Interviewer: The starting design is an antibody Fv against a bacterial ABM domain-containing protein.

The target reads: MPENLTVIAHLRAKPGQETALRDALTALVEPTLREPGCIAYDLHVAVDEAGSFHFHEVWRGPDEHAANLQRPHLRAFLAQADDLLDGDIHVNLLRRLAPVT

The Fv reads: VH: DVQLQESGPSLVKPSQTLSLTCSVTGDSIHLNLWSWIRKFPGNRLEYMGYVMYGGISSYNPSLKSRISITRDTSKNQYYLDLNSVTTEDTATYYCANDVKGYWGQGTLVTVSA VL: DIVLTQSPATLSVTPGNSVSLSCRASQSVEEDLHWYQQKSHESPRLLIKYASTLESGIPSRFSGSGSGTDFTLSINSVETEDFGMYFCQQVYEMPATFGGGTKLEIK

This is the structural model for those sequences.
């Protein structure tokens, strides 16, 4: 039985790229929300680090999450990611245990 | 300047596990999607799956019970393990970067008793 | 799985003539279709991404068109280096399936 997938992704900007990364990540939000199976796609910035961003994502399943990675908006971001990101994108795949809003 | 190179055995016996390595130079594998694709005799291509940033993998449902794709970013390598092979798994195996369109040279793996 | 049907299976052409290769999807893939060339003993080479976008470094005699279920790769004035296999691939959903290929050969 398919269950909803929660994804937490952490991205850190290279020094001097904080605004550019914010703009690039913000541009992902509306196209991703239109994808089949996207339930939530919330972008956050750390309260104490301007270049530290998190996505909180909820998908109907892993297939829908994976399909989004092949969409033009994600491919366009990944093509520029080396110029913007300091290090890896850290991703946690999670199963919800407590209620959602 | 990006190169992908497959390595591993060219001959595997039925029921064994096929294990291949893709070594990547000229780019880091910590970002993007890194995939395995195979070409059967008769020129049919099959997308097997990928490993993406964060170490997350996605597989062709036809293979999901016997495939594993993993990575080691410290070695800049990613891997294919295909369990319980049969002669129908004989193919040329390619590693590839879907986002940037890079492919390895391919390696022929024959499954034979 | 989305099935891609390529036609014709083999296309014989004299260098200098133009050709069109067809790829039909079993359901709409929007514009999420790529075209590859594979010559003997070589790896696939990306030609066209997203139905119509020419990949950097690919000669302008190659072009792509179509959306939804019907796609065409066109080669204007075929050159001897163009002979080989051509594959379409959909990237709309997993698994990212390929067509059966069209062999372009000299005649």
């Amino acid at each position: 039985m398919p269950e909803n997938l929660t994804v937490i992704a952490h991205l850190r900007a290279k020094p001097g790229q904080e605004t550019a990364l914010r703009d690039a990540l913000t541009a992902l939000v509306e196209p991703t929300l239109r994808e089949p199976g996207c339930i939530a796609y919330d972008l956050h910035v750390a309260v104490d680090e301007a270049g530290s961003f998190h996505f909180h994502e909820v998908w109907r399943g892993p297939d829908e999450h994976a399909a989004n990675l092949q969409r033009p908006h994600l491919r366009a971001f990944l093509a520029q990611a080396d110029d913007l990101l300091d290090g890896d994108i850290h991703v946690n795949l999670l199963r919800r245990l407590a209620p959602v809003t | 300047d990006v190169q992908l190179q497959e390595s591993g055995p060219s001959l595997v016996k039925p029921s064994q596990t096929l294990s291949l390595t893709c070594s990547v130079t000229g780019d880091s594998i910590h970002l993007n999607l890194w995939s395995w694709i195979r070409k059967f005799p008769g020129n049919r291509l099959e997308y097997m799956g990928y490993v993406m940033y964060g170490g997350i993998s996605s597989y062709n449902p036809s293979l999901k019970s016997r495939i594993s794709i993993t990575r080691d970013t410290s070695k800049n390598q990613y891997y294919l393990d295909l369990n319980s092979v049969t002669t129908e798994d004989t193919a040329t195996y390619y590693c590839a970067n879907d986002v940037k369109g890079y492919w390895g040279q391919g390696t022929l793996v024959t499954v034979s008793a | 799985d989305i099935v891609l049907t390529q036609s014709p299976a083999t296309l014989s052409v004299t260098p200098g003539n133009s050709v069109s290769l067809s790829c039909r999807a079993s359901q709409s893939v929007e514009e999420d279709l790529h075209w590859y060339q594979q010559k003997s003993h070589e790896s696939p080479r990306l030609l066209i991404k997203y139905a119509s976008t020419l990949e950097s470094g690919i000669p302008s005699r190659f072009s792509g068109s179509g959306s939804g279920t019907d796609f065409t790769l066109s080669i204007n004035s075929v050159e001897t280096e163009d002979f080989g296999m051509y594959f379409c691939q959909q990237v709309y959903e997993m698994p990212a399936t390929f067509g059966g290929g069209t062999k372009l050969e000299i005649k």

How does it sit?

Designer: Its interfaces are generated by a model and then scored, so every structure and outcome here is computed, not measured. H: and L: mark the heavy and light chains, target residues have no prefix, and numbering is sequential along each chain.

The heavy chain covers a hydrophobic patch, with H:Y53 on L69, L78, I89 and V91, and H:I56 on V91 and L93. H:K100 pairs with D82, although the like-charged H:D27 is also nearby. On the light chain, L:D32 forms a salt bridge with R71, and L:Y50 lies against P72 and R75.

Interviewer: The first step combines H:I56R, H:D98S and L:E30Y. What happens?

Designer: Predicted affinity is far lower, so the start remains the running best. The variant has no reliable pose to interpret. Putting a charge where H:I56 meets V91 and L93 is plausibly costly, but the three changes cannot be separated.

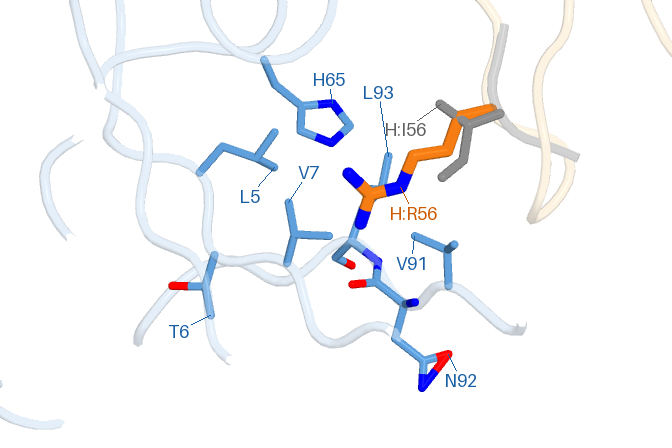
H:I56R is overlaid on the earlier pose near V91 and L93, with the old side chain gray, the new one orange and target residues blue. The close-ups each come from a single predicted structure, whose polar contacts are dashed; only those that persist from model to model count as bonds in the text.

Interviewer: What about L:V91T, L:Y92I and L:M94Q in CDR-L3?

Designer: They are predicted to be beneficial and give a new running best. L:T91 settles against Q70 and L:I92 against R71, where their predecessors only graze. L:Q94 reaches D63 and A66, whereas methionine has no stable partner. Threonine and glutamine may suit this polar stretch of helix.

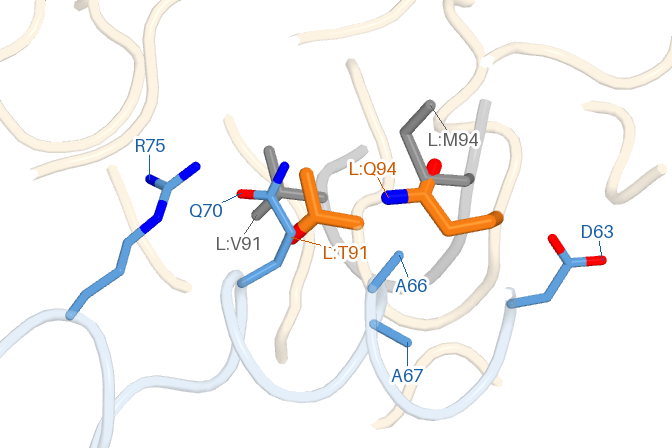
L:M94Q and L:V91T are shown with D63, A66 and Q70.

Interviewer: Next come H:G101D, L:Y50F and L:Q94M.

Designer: These are predicted to be strongly deleterious. L:F50 keeps P72 but loses R75 and, lacking a hydroxyl, the hydrogen bond to the Q70 backbone. L:M94 gives up D63, and L:I92 leaves R71. H:D101, like the glycine, makes no lasting contact.

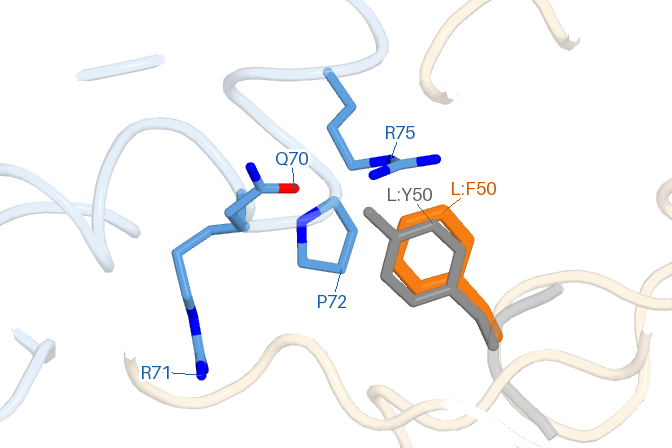
L:Y50F is shown beside Q70, P72 and R75.

Interviewer: And H:H30K, H:Y50S and H:V99Y?

Designer: Predicted affinity is lower. The small H:S50 loses tyrosine's contact with L69, and H:Y99 keeps R75 but not L78, while H:K30 still meets D88. Lost hydrophobic packing may outweigh a new salt bridge between H:K64 and D63.

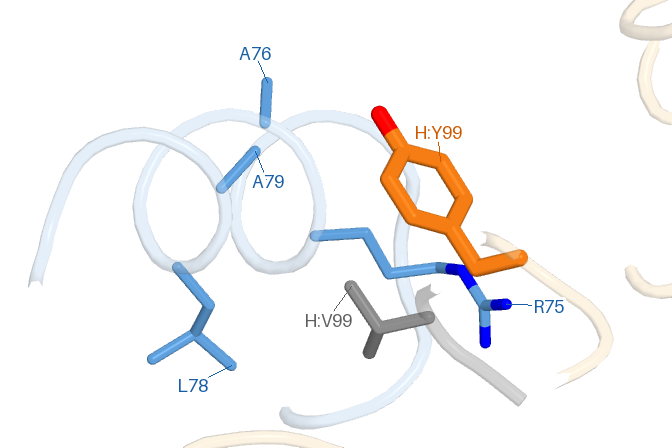
H:V99Y is shown with R75 and L78.

Interviewer: How do H:I29K, L:Y50F and L:I92Y fare?

Designer: Predicted affinity is higher, and all three carry forward. In CDR-H1, H:K29 forms a salt bridge with D82, where isoleucine has no steady partner. The restored L:Y92 adds P36 and a backbone hydrogen bond to R71. L:F50 loses the Q70 bond but rests on R71, P72 and R75. The pose shifts, bringing H:H30 onto A81 and D82 in place of H:L31. Since L:Y50F also appears in a losing step, its companions evidently matter.

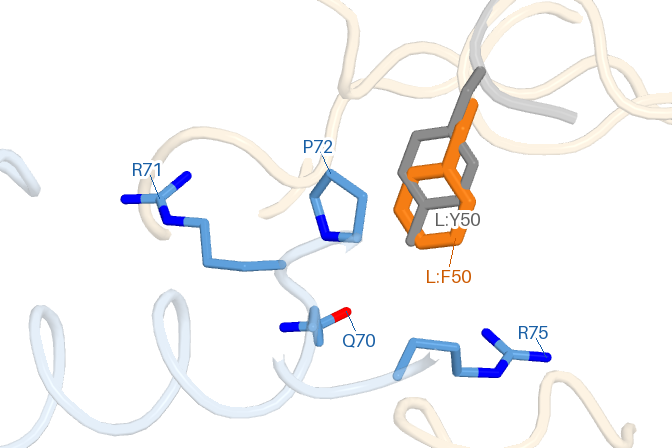
L:Y50F is shown with R71, P72 and R75.

Interviewer: What follows from H:L33Y, H:I56V and L:E31L?

Designer: A large drop in predicted affinity. In the running best, H:L33 touches A66 and Q70, H:I56 touches L5, P62 and L93, and L:E31 touches P72. The variant cannot be placed with confidence, so the cause stays open.

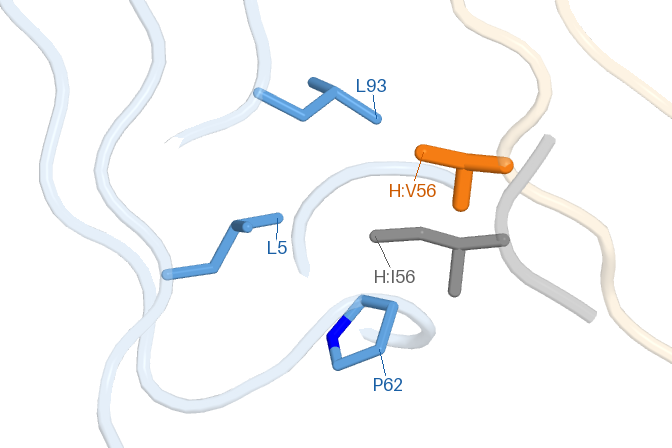
H:I56V is shown with target L5, P62 and L93.

Interviewer: Then H:N32D, H:K100R and L:E31D?

Designer: Together they are predicted to be neutral, and the running best stands. H:R100 loses a backbone hydrogen bond to R75, the shorter L:D31 leaves P72, and H:D32 drops a faint contact with L69. H:H30 loses its bonds to D88 too. The contacts do not explain why this costs so little.

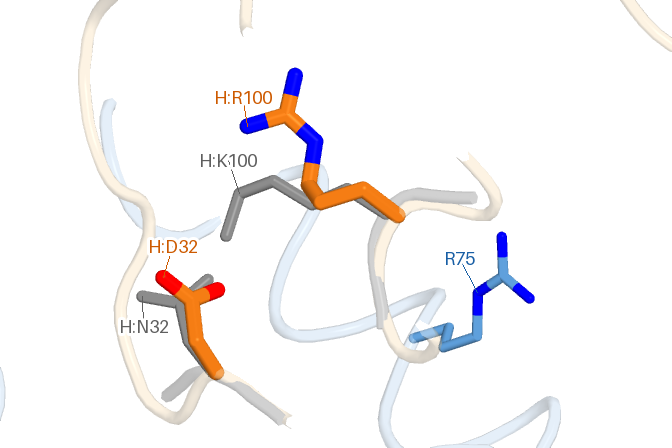
H:K100R and H:N32D are shown with R75.

Interviewer: What do H:G101D and L:F50D do?

Designer: The pair is predicted to be beneficial and joins the running best. In CDR-L2, L:D50 keeps P72 and replaces aromatic packing on R75 with a salt bridge. Elsewhere H:H30 gains L85, H:L31 gains L78, and H:D98 makes a backbone hydrogen bond to Q70. Charge pairing is a plausible reason, though H:D101 may help indirectly despite having no stable target contact.

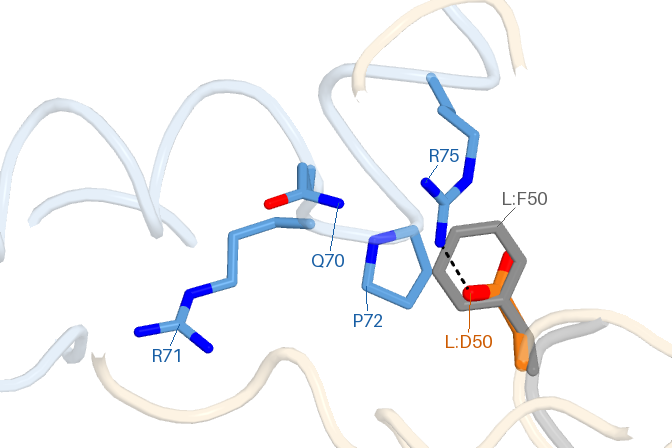
L:F50D is shown beside P72 and R75.

Interviewer: How about H:I56V, H:S58T and L:Q94N?

Designer: Predicted affinity is much lower, conservative as they look. H:V56 keeps L93 but loses P62, H:T58 loses serine's hydrogen bond to D63, and the shorter L:N94 scarcely reaches D63. The L:D50 salt bridge also goes. Exact length and shape seem to matter around this end of the helix.

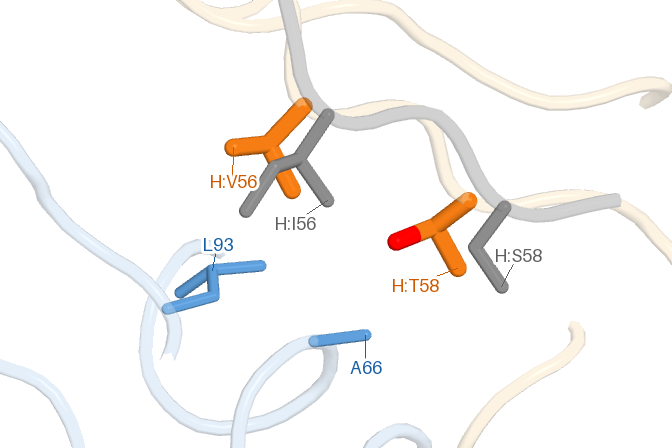
H:I56V and H:S58T are shown near A66 and L93, with the old binder overlaid on the new pose.

Interviewer: And H:K29I with L:D50Y?

Designer: Restoring these starting residues is predicted to be strongly deleterious. H:I29 loses lysine's contact with D88, and neighbouring H:H30 lets go of A81, D82 and L85. L:Y50 trades the R75 salt bridge for a hydrogen bond to the Q70 backbone. Either site could account for the drop.

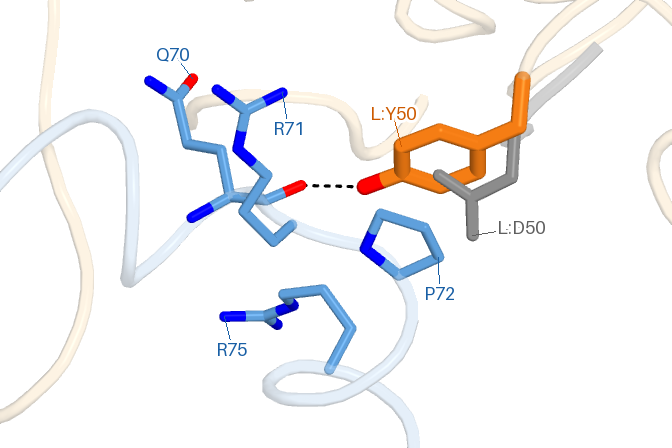
L:D50Y is shown with Q70, P72 and R75.

Interviewer: What of H:I56L, L:D32S and L:T91D?

Designer: Predicted affinity falls. H:L56 adds target L5 to its contacts and L:D91 still meets Q70, but L:S32 cannot keep the salt bridge with R71. That lost charge pair is a likely contributor, along with H:H30 slipping off A81 and L85.

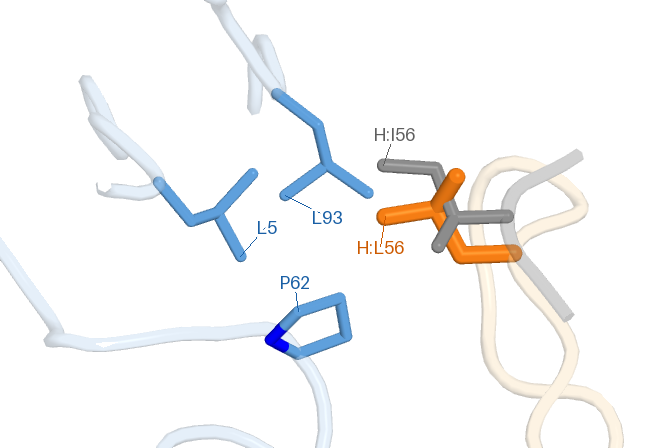
H:I56L is shown with target L5, P62 and L93.

Interviewer: Another step pairs H:K29L with H:S58N.

Designer: It is predicted to be highly deleterious. H:L29 loses D88, and H:N58 only brushes A66, with no bond to D63. The pose shifts, H:H30 leaves A81, D82 and L85, and H:D27 comes close to D82, where the two negative charges probably repel.

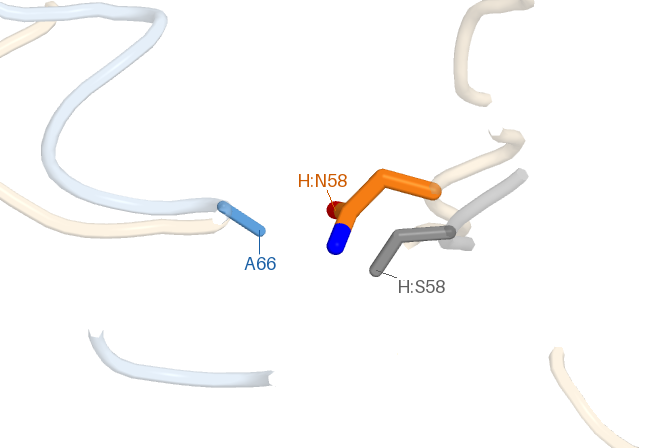
H:S58N is shown near A66, with the old binder overlaid on the new pose.

Interviewer: What happens with H:L31R, H:Y50T and H:S58K?

Designer: Predicted affinity is far lower. H:L31 nestles among L69, L78 and I89, a hydrophobic setting that probably disfavors arginine, which merely skims D88. H:Y50 and H:S58 both hydrogen-bond to D63. In the shifted pose their replacements abandon it, H:T50 for Q70 and H:K58 for A66.

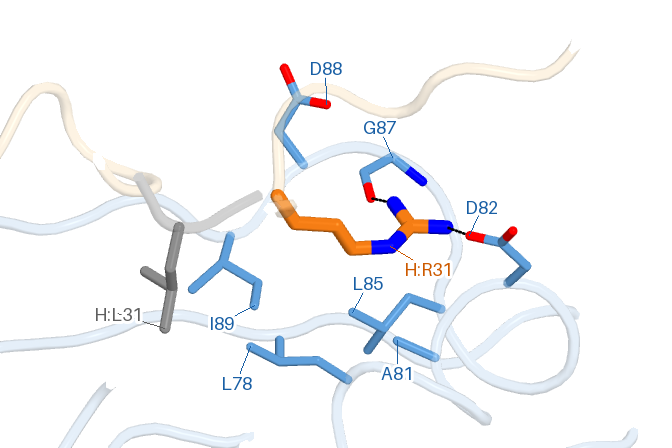
H:L31R is shown with L78, D88 and I89.

Interviewer: And L:T91G, L:E93V and L:Q94M?

Designer: They are predicted to be deleterious. Glycine has no side chain to lay against Q70, and the H:D98 bond to that residue disappears too. L:M94 still touches D63, and neither residue at L:93 engages the target. That suggests the glycine as a cause without isolating it.

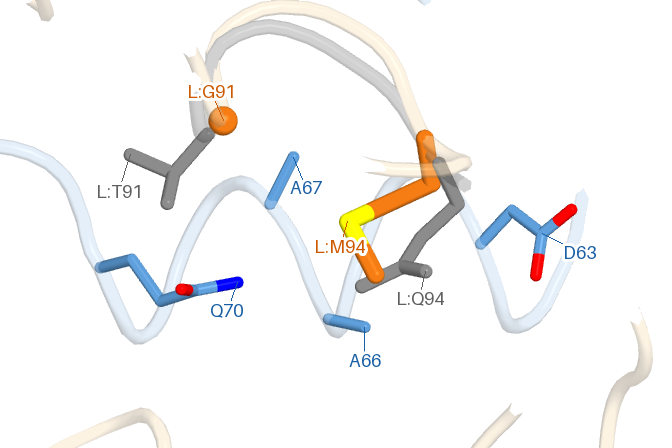
L:Q94M and L:T91G are shown with D63, A67 and Q70.

Interviewer: How do H:H30K, L:H34Y and L:T91Y turn out?

Designer: Predicted affinity drops sharply. Histidine's contacts with A81, D82, L85, D88 and I89 give way to a hydrogen bond from H:K30 to the V91 backbone, and H:L31 leaves L69 and L78. L:Y34 engages Q70 and R75, and L:Y91 keeps Q70, apparently without making up the loss.

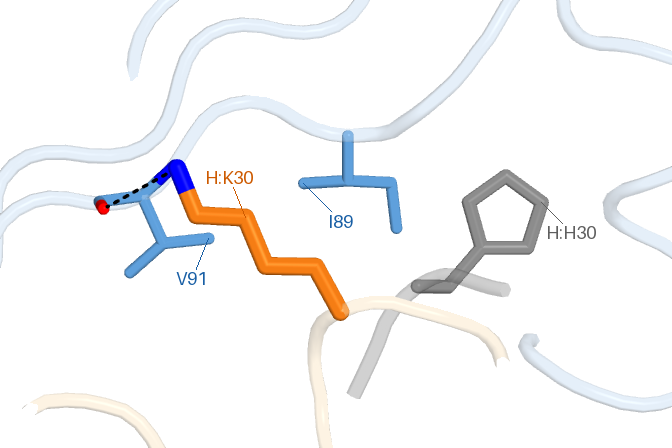
H:H30K is shown near I89 and V91, with the old binder overlaid on the new pose.

Interviewer: What about L:D50Y, L:E55D and L:Q94M?

Designer: This step is predicted to be neutral and is not kept. L:Y50 loses the R75 salt bridge but bonds to the Q70 backbone and leans on R71, which may compensate. L:M94 retains D63, and L:55 stays off the target. So tyrosine at L:50 can be tolerated, hinting that its earlier loss alongside H:K29I involves the missing lysine.

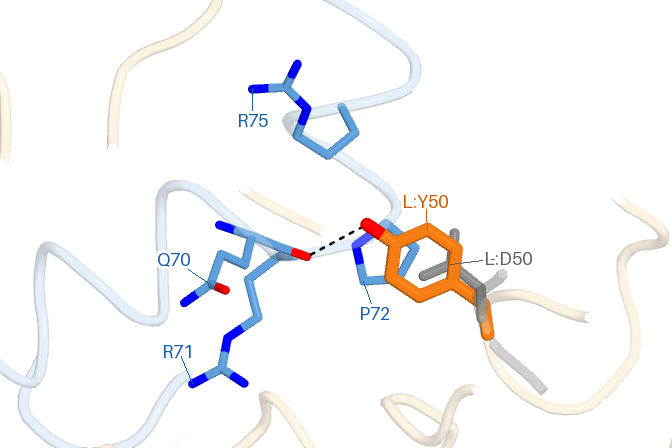
L:D50Y is shown with Q70, R71, P72 and R75.

Interviewer: And H:K29R, H:Y53S and L:D50E?

Designer: Predicted affinity is lower. H:R29 keeps D88 and pairs with D82, and L:E50 preserves the R75 salt bridge. H:S53, however, loses all of tyrosine's contacts with H65, L69, V91 and L93. The missing ring is the likeliest cause, though H:D27 also approaches D82.

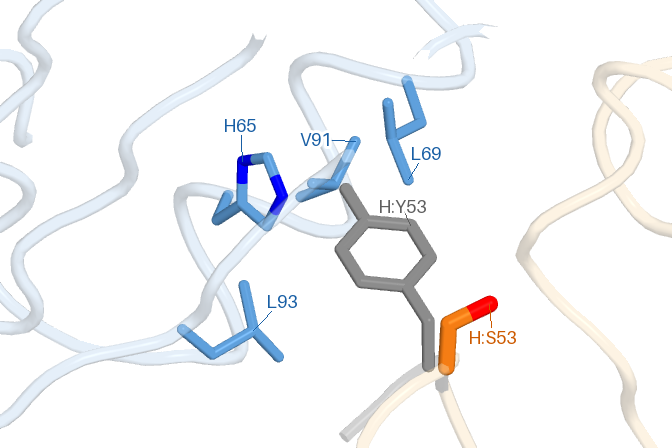
H:Y53S is shown with H65, L69, V91 and L93.

Interviewer: What comes of H:Y50E, H:Y53F and H:D98Y?

Designer: They are predicted to be strongly deleterious. H:E50 gives up tyrosine's bonds to P62 and D63 and pairs with R75 in a shifted pose, perhaps repelled by D63. H:F53 still finds hydrophobic partners but has no hydroxyl for H65, and H:Y98 loses the backbone bond to Q70.

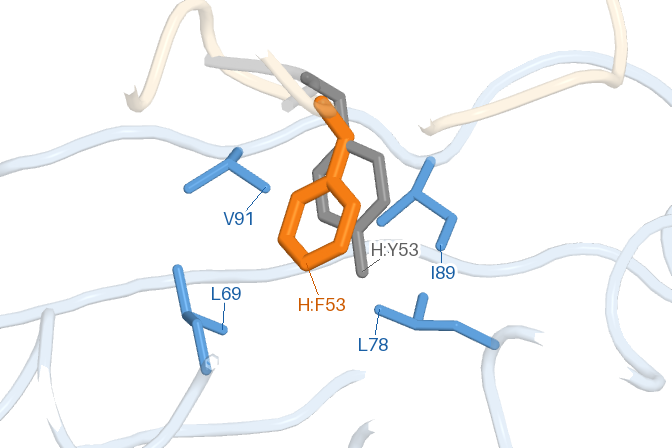
H:Y53F is shown near L69, L78, I89 and V91, with the old binder overlaid on the new pose.

Interviewer: Which design is best overall?

Designer: The one from the eighth step, which differs from the start by H:I29K, H:G101D, L:Y50D, L:V91T and L:M94Q. Its predicted affinity is far higher than the start's, and its interface is modelled with confidence.

It reads: VH: DVQLQESGPSLVKPSQTLSLTCSVTGDSKHLNLWSWIRKFPGNRLEYMGYVMYGGISSYNPSLKSRISITRDTSKNQYYLDLNSVTTEDTATYYCANDVKDYWGQGTLVTVSA VL: DIVLTQSPATLSVTPGNSVSLSCRASQSVEEDLHWYQQKSHESPRLLIKDASTLESGIPSRFSGSGSGTDFTLSINSVETEDFGMYFCQQTYEQPATFGGGTKLEIK

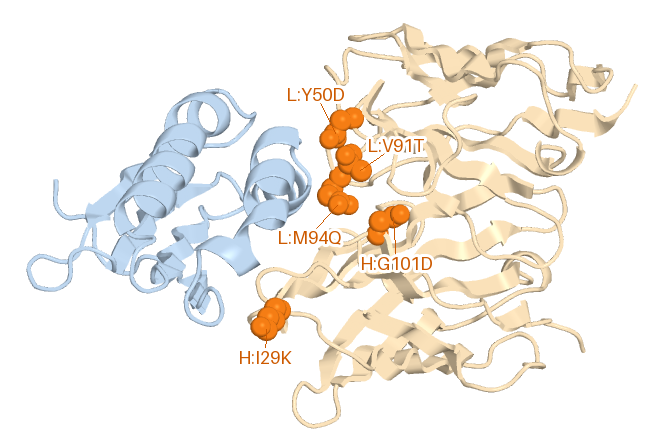
The final complex is shown with the target pale blue, the binder pale orange and side chains that differ from the start as orange spheres.

Interviewer: So what does this target want from a binder?

Designer: The predictions favor a hydrophobic centre with well-matched polar edges, though changes come in groups, so each position's role is inferred. In the centre, H:L31, H:Y53, H:I56 and H:V99 supply aliphatic and aromatic bulk for L69, L78, I89, V91 and L93.

Around D63, they favor hydroxyls at H:Y50 and H:S58 and a long side chain such as L:Q94. Near D82 and D88, they favor a positive residue at H:29 beside histidine at H:30. Across Q70, R71 and R75, they favor L:T91, L:Y92 and acidic side chains at L:32 and L:50, although tyrosine can also serve at L:50.

They disfavor combinations that put arginine on the hydrophobic patch, shrink the CDR-H2 tyrosines, remove the partners of D63 or R71, or make H:29 hydrophobic. A new salt bridge seldom rescues predicted affinity once that packing and those hydrogen bonds are lost.